# An antibody Fv against a putative biotin carboxyl carrier protein

The target is a putative biotin carboxyl carrier protein from Corynebacterium.

Target sequence: MNKEQSNMDGKVNRMDICAPFAGVVHYHVTPGQRVEPGETLAVVEAVKLEAPVVSPVAGTVGSLDRDDFSNVDGGDRIVAITD

Starting Fv, numbered sequentially along each chain: VH: DVQLQESGPSLVKPSQTLSLTCSVTGDSITNNGWSWIRKFPGNRLEYMGFVANKRYISYNPSLKSRISITRDTSKNQYYLDLNSVTTEDTATYYCANVNLNYWGQGTLVTVSA VL: DIVLTQSPATLSVTPGNSVSLSCRASQSVGYNLHWYQQKSHESPRLLIKYASQLHSGIPSRFSGSGSGTDFTLSINSVETEDFGMYFCQQRQGKNRTFGGGTKLEIK

Structure prediction before any mutation:
């Protein structure tokens, strides 16, 4: 489940993007890249299951929180989107 | 602390297969992707390829017909096989993780008759 | 393949002075450009990842900048341990490539 942070006027300043389940993460974006809603940020692969992780918002890709091709657990933040 | 160590022959004859092993300590090889890089005389670096799991294998196109990178999770090792070598394959070979922030010390392999 | 062209090939500097090393890509790599140092008889060491992010344990006198096709590694107040080879590396293309290197040597 992704986590959002808002400023005092209710605008989302930051969206934390989390792994949907445990697996190996592979990023399709880099820090500083602009993305649109629905754009693939990463793919998480588990045994016989893989899912793209897409951006729910437009914004700028922040630092990548995991090494590419590393293991993550479900709920781990993998990247944030800011605007 | 993740550490990597290359091992294998220092001399290989032309037309043979160059086979190297990278031993990884300090973490399971299943927790990362793993690469082979070589440095030619004259300080030119070449990324040879990587393996992350059976699904994520990538090879340098210039080597694609000759290269194989495999791993053995029970030994915590991964391997380079380079077929049909020539003297132009003489280089120092390094193992490293896919993001290249952990490197082995390198092993010089000379291809000579 | 994306070709990375580093300049100058050799840079002579007196310790204490600052330098900048250039890496130019043949096509855009976004921010997916990384800098390595290699001293004699040592393995490469990651300095900067994603154009400008200082790797853990690397002195703050190193910094990186740029995006797209033009990138710079800067060393503020060069120290004697900084002499050696510097390589850029891109991971945007299917084939990950290195630049030809810049040798940093004592003047």
């Amino acid at each position: 489940m992704n986590k959002e942070q808002s400023n005092m006027d209710g605008k989302v300043n930051r969206m934390d993007i989390c792994a949907p389940f445990a697996g190996v993460v592979h990023y399709h974006v880099t820090p500083g890249q602009r993305v649109e809603p629905g754009e693939t940020l990463a793919v998480v692969e588990a045994v016989k299951l893989e899912a793209p992780v897409v951006s729910p918002v437009a914004g700028t890709v922040g630092s990548l929180d995991r090494d590419d091709f590393s293991n993550v657990d479900g709920g781990d933040r993998i990247v944030a989107i800011t605007d | 602390d993740v550490q990597l160590q290359e091992s294998g022959p220092s001399l290989v004859k032309p037309s043979q297969t160059l086979s190297l092993t990278c031993s990884v300590t300090g973490d399971s090889i299943t927790n990362n992707g793993w690469s082979w890089i070589r440095k030619f005389p004259g300080n030119r670096l070449e990324y040879m390829g990587f393996v992350a799991n059976k699904r994520y294998i990538s090879y340098n196109p210039s080597l694609k017909s000759r290269i194989s990178i495999t791993r053995d999770t029970s030994k915590n090792q991964y391997y380079l096989d380079l077929n049909s070598v020539t003297t132009e394959d003489t280089a120092t070979y390094y193992c490293a993780n896919v993001n290249l922030n952990y490197w082995g010390q390198g092993t010089l392999v000379t291809v000579s008759a | 393949d994306i070709v990375l062209t580093q300049s100058p090939a050799t840079l002579s500097v007196t310790p204490g002075n600052s330098v900048s090393l250039s890496c130019r890509a043949s096509q855009s790599v976004g921010y997916n450009l990384h800098w390595y140092q290699q001293k004699s008889h040592e393995s490469p060491r990651l300095l900067i990842k994603y154009a400008s992010q200082l790797h853990s344990g690397i002195p703050s006198r190193f910094s990186g900048s740029g995006s797209g096709t033009d990138f710079t590694l800067s060393i503020n107040s060069v120290e004697t341990e900084d002499f050696g080879m510097y390589f850029c590396q891109q991971r945007q293309g299917k084939n990950r490539t290195f630049g030809g290197g810049t040798k940093l040597e004592i003047k």

None of these binders was made or assayed, so all structures and outcomes are predictions.

1. Heavy Val98 to Ile enlarges a CDR-H3 residue that rests against target Phe69. The edit is predicted to be strongly deleterious. The variant cannot be placed reliably on the target; perhaps there is no room for an extra methylene.

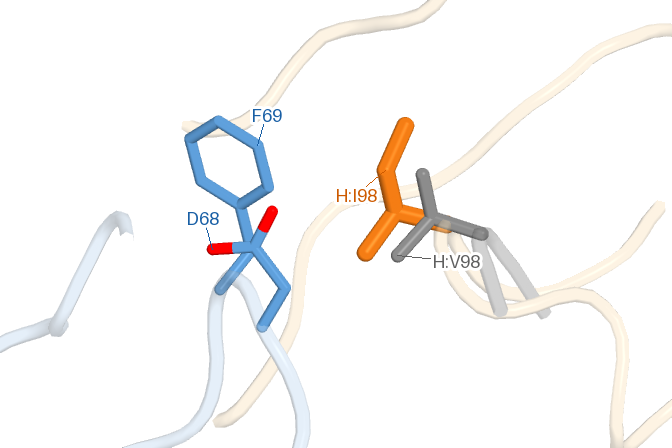
Heavy Val98 to Ile near target Asp68 and Phe69, with the old side chain gray, the new one orange and target residues blue. In every panel, a dashed line is a polar contact in that particular model; the text goes by what most predictions agree on, which may be fewer bonds.

2. Heavy Tyr56 to Asp removes a CDR-H2 ring touching target His26 and Phe69, while heavy Asn99 to Ile replaces a CDR-H3 amide touching target Asp68. Together they are computed to be highly unfavorable. No dependable pose emerges. Losing aromatic packing or putting hydrocarbon beside a carboxylate could each be responsible.

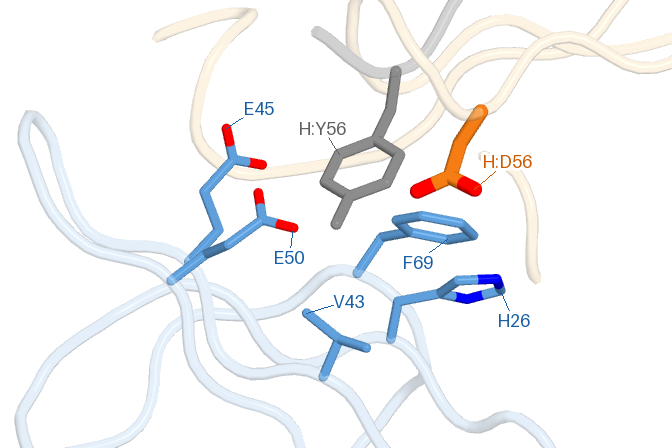
Heavy Tyr56 to Asp, with target His26, Glu45 and Phe69.

3. Light Tyr50 to Asp changes the CDR-L2 residue lying across target Thr30, Pro31 and Leu64. This is predicted to be very harmful, and the binding mode becomes uncertain. A short carboxylate is probably a poor cover for this largely nonpolar patch.

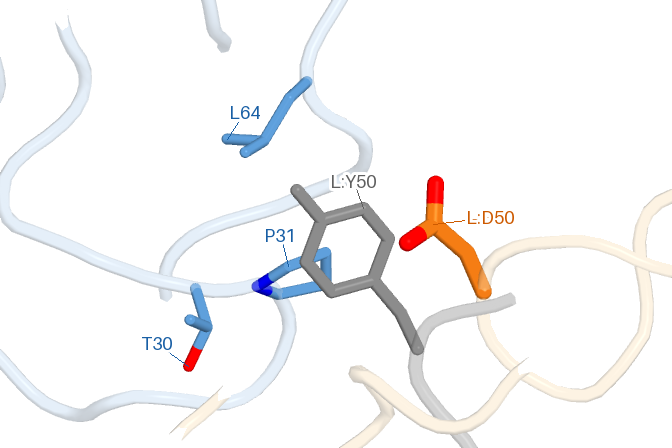
Light Tyr50 to Asp beside target Thr30, Pro31 and Leu64.

4. Heavy Phe50 to Asn, in CDR-H2, comes with light Tyr31 to Trp, in CDR-L1. The phenylalanine contacts target Phe69, and the tyrosine target Pro31 and Gly32. The pair is predicted to be strongly deleterious, leaving no trustworthy complex. Lost ring-to-ring packing is a plausible cause, though the bulkier indole may contribute.

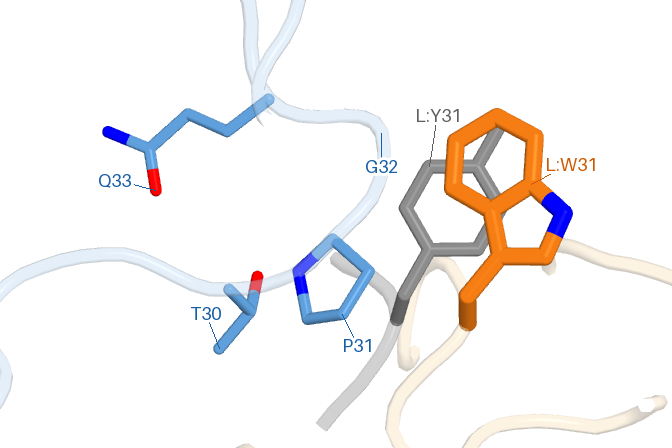
Light Tyr31 to Trp near target Thr30 through Gln33.

5. Heavy Asn31 to Gln lengthens a CDR-H1 amide that lies against target Asn71 and hydrogen-bonds to it. The edit is predicted to be strongly beneficial, and this variant becomes the parent. The pose shifts, and Gln31 makes a backbone hydrogen bond to target Arg66. The heavy Thr30 backbone now bonds to target Asn71, while heavy Asn32 both bonds to and presses against target Asp67. These gains apparently outweigh the loss of heavy Ala52's contact with target Phe69, heavy Asn53's hydrogen bond to target Glu45 and heavy Arg55's salt bridge with target Glu50.

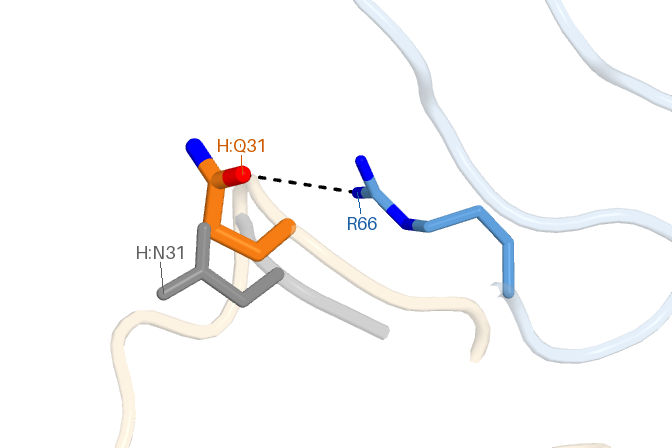
Heavy Asn31 to Gln near target Arg66, with the old binder superposed on the new pose.

6. Heavy Asn99 to Lys replaces an amide that now nestles against target Asp67, hydrogen-bonding to it and to the backbone of target Asp68. The change is computed to be highly unfavorable, with no well-defined pose. Despite its complementary charge, lysine probably cannot reproduce the short amide's bonding geometry.

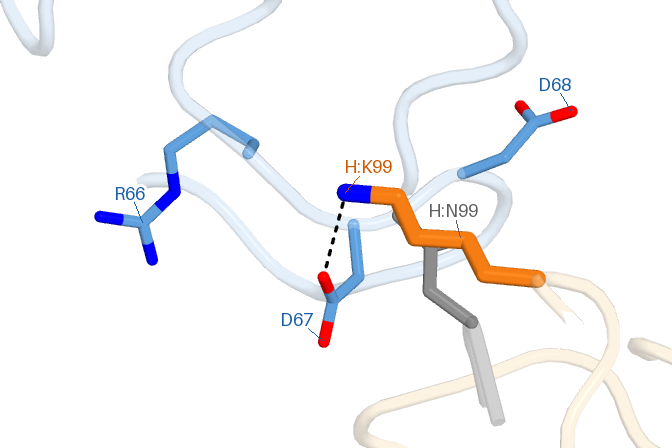
Heavy Asn99 to Lys, with target Arg66, Asp67 and Asp68.

7. Heavy Phe50 to Met alters the contact with target Phe69, and heavy Asn101 to Thr changes a CDR-H3 residue with no persistent target contact. The combination is predicted to be very harmful. Met50 still reaches target Phe69, and Thr101 stays unengaged. Heavy Arg55 regains its salt bridge, among other changes, but heavy Ala52 and Asn53 lose hydrogen bonds to target Asn71. A flexible methionine may seat CDR-H2 less well than a ring, although an indirect effect of Thr101 remains possible.

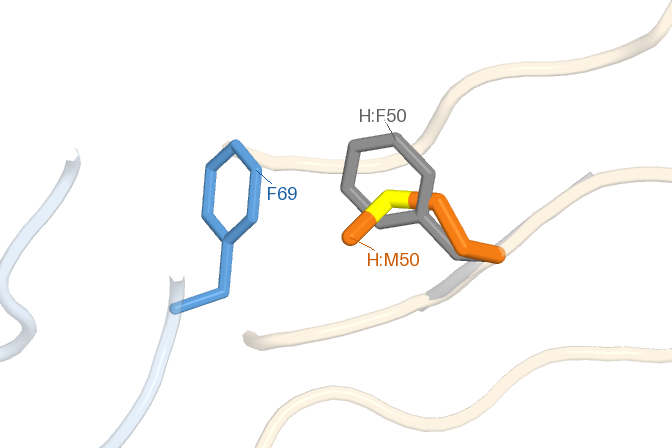
Heavy Phe50 to Met beside target Phe69, with the old binder superposed on the new pose.

8. Light Gly93 to Asp adds a side chain where CDR-L3 just grazes target Phe69. It is computed to be unfavorable. The aspartate finds no lasting partner, so the contacts explain little; lost backbone freedom or repulsion from this acidic surface may matter.

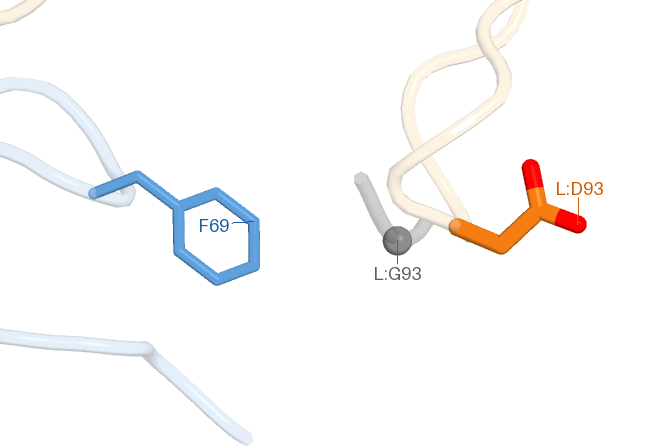
Light Gly93 to Asp near target Phe69.

9. Heavy Val98 to Arg puts a positive charge at a position that touches target Asp67 in the parent. The result is predicted to be strongly deleterious, and the Fv has no reliable placement. As with isoleucine, a larger side chain may simply not fit.

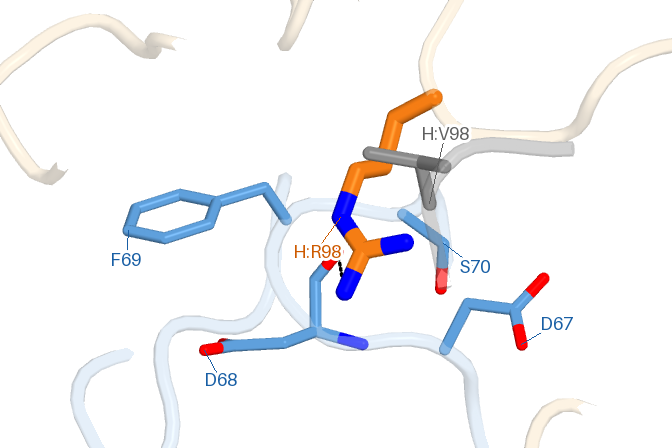
Heavy Val98 to Arg, with target Asp67 through Ser70.

10. Heavy Gln31 to Asn is paired with heavy Asn32 to Ser. Gln31 bonds through backbone to target Arg66; Asn32 has packing and a hydrogen bond with target Asp67, plus a backbone bond to target Asn71. This variant is predicted to be harmful. Asn31 only brushes target Ser70 and Asn71, while Ser32 retains just the hydrogen bond to target Asp67. Shortening either side chain could loosen CDR-H1's hold.

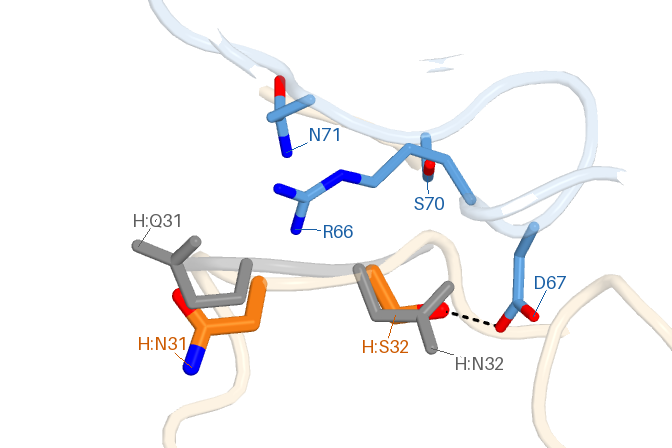
Heavy Gln31 to Asn and Asn32 to Ser, with target Arg66, Asp67, Ser70 and Asn71.

11. Light Arg96 to Trp changes a CDR-L3 residue in glancing contact with target Asp68 and Phe69. The swap is computed to be highly unfavorable. Tryptophan makes no consistent contact, and CDR-H1 trades partners: heavy Gln31 and Gly33 gain backbone bonds, while heavy Thr30 releases target Asn71 and heavy Asn32 releases target Asp67. Both the added bulk and the loss of positive charge near target Asp68 could be costly.

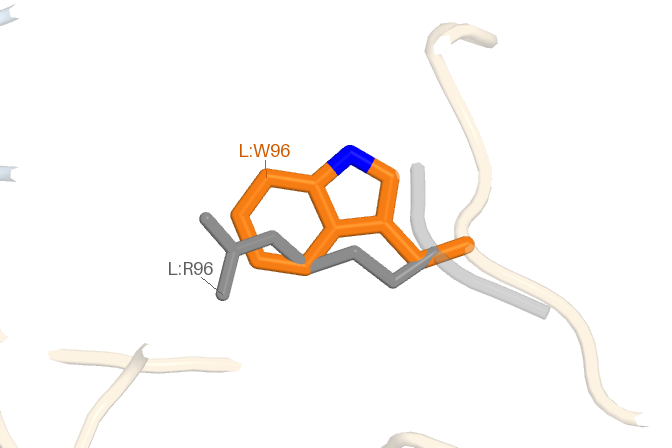
Light Arg96 to Trp, with the old binder superposed on the new pose.

12. Heavy Asn97 to His replaces a CDR-H3 amide hydrogen-bonded to target Asp67, and light Tyr50 to Arg replaces the ring over target Thr30 and Pro31. These edits are predicted to be very harmful. The pose is too uncertain to read, but histidine may crowd the aspartate, or arginine may suit the proline surface poorly.

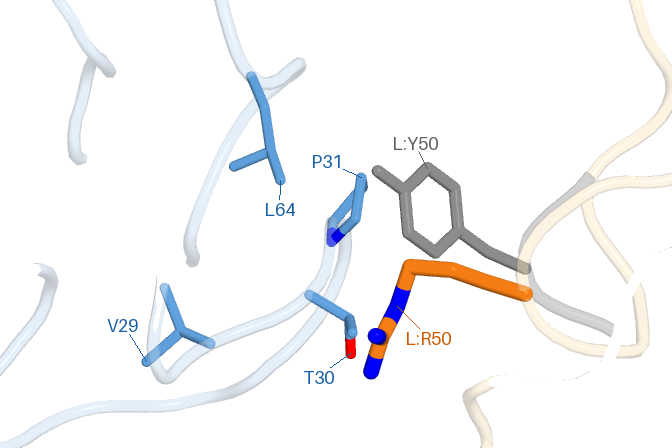
Light Tyr50 to Arg near target Thr30, Pro31 and Leu64, with the variant superposed on the parent's pose.

13. Heavy Asn32 to Leu removes the amide that touches and hydrogen-bonds to target Asp67, while light Tyr31 to Gln removes a ring that now only skims target Thr30. The pair is predicted to be helpful, and both edits pass into the new parent. Leu32 still leans on target Asp67 but makes no hydrogen bonds, and light Gln31 remains peripheral. Heavy Gln31 gains backbone bonding to target Asn71, and light Tyr50 regains target Leu64. Alongside the serine variant, this suggests that filling space at heavy position 32 matters more than hydrogen bonding, though neither variant isolates that edit.

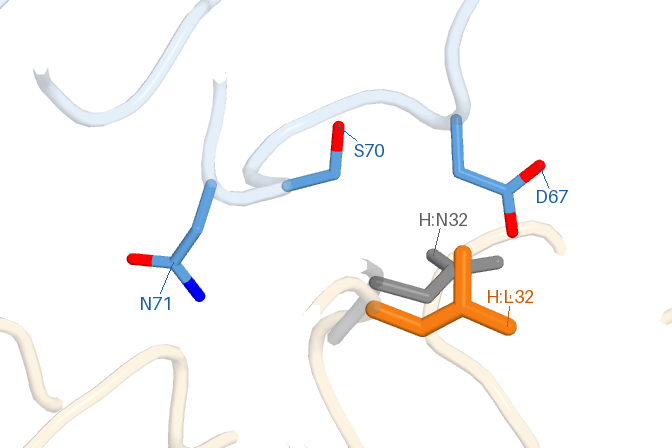
Heavy Asn32 to Leu, with target Asp67, Ser70 and Asn71.

14. Light Asn32 to Lys changes a CDR-L1 contact with target Thr30, and light Tyr50 to Gln changes the ring covering target Thr30, Pro31 and Leu64. Their joint effect is predicted to be strongly deleterious, with no credible docking. Losing the tyrosine is again a likely cause, but lysine may share the blame.

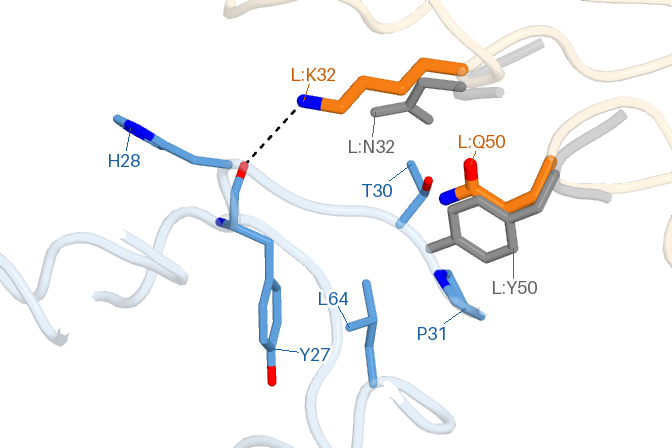
Light Asn32 to Lys and Tyr50 to Gln, with target His28, Thr30, Pro31 and Leu64.

15. Light Gln53 to Trp enlarges a CDR-L2 residue that scarcely reaches target Pro31, and light Lys94 to Ser shortens a CDR-L3 residue lying against target Phe69. The variant is computed to be unfavorable. Trp53 spreads over target Pro31, Gly62 and Ser63, but Ser94 loses target Phe69. Heavy Thr30 and Gln31 also give up some bonding to target Asn71. The new packing, here and in the heavy chain, apparently does not repay those losses.

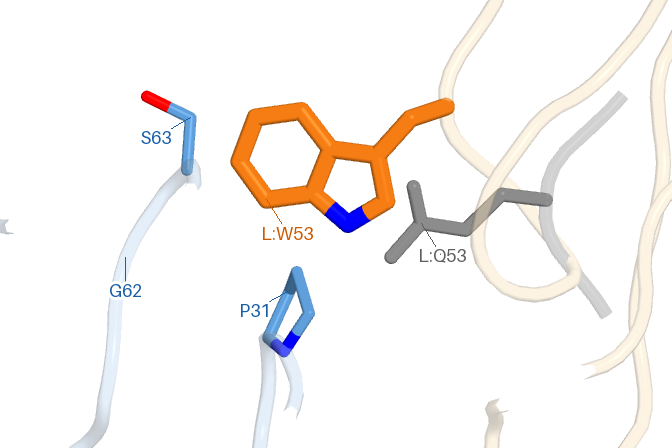
Light Gln53 to Trp, with target Pro31, Gly62 and Ser63.

The best design is variant 13, which carries heavy Asn31 to Gln, heavy Asn32 to Leu and light Tyr31 to Gln. Together these edits are predicted to be strongly beneficial relative to the start.

Final sequence: VH: DVQLQESGPSLVKPSQTLSLTCSVTGDSITQLGWSWIRKFPGNRLEYMGFVANKRYISYNPSLKSRISITRDTSKNQYYLDLNSVTTEDTATYYCANVNLNYWGQGTLVTVSA VL: DIVLTQSPATLSVTPGNSVSLSCRASQSVGQNLHWYQQKSHESPRLLIKYASQLHSGIPSRFSGSGSGTDFTLSINSVETEDFGMYFCQQRQGKNRTFGGGTKLEIK

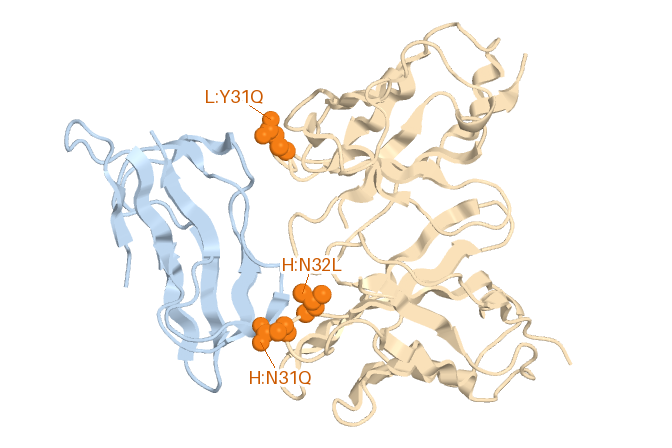
The final complex, with the target pale blue, the binder pale orange and side chains that differ from the start as orange spheres.

The predictions favor a binder that grips target Asp67 through Asn71. Target Phe69 is surrounded by aromatic heavy Phe50 and Tyr56, compact heavy Val98, and long light Lys94 and Arg96, the last also forming a salt bridge with target Asp68. Target Asp67 takes hydrogen bonds from the short amides of heavy Asn97 and Asn99, with heavy Leu32 alongside. Target Asn71 bonds to heavy Asn53 and to the CDR-H1 and CDR-H2 backbones, in a pose that glutamine at heavy position 31 seems to encourage. Over target Thr30, Pro31 and Leu64, the models prefer the ring of light Tyr50.

They disfavor enlarging heavy Val98, giving up the contacting rings or CDR-H3 amides, and placing aspartate at light position 93 or tryptophan at light position 96, though some of that evidence comes from paired edits. Even on this acidic surface, a close fit appears to count for more than added positive charge.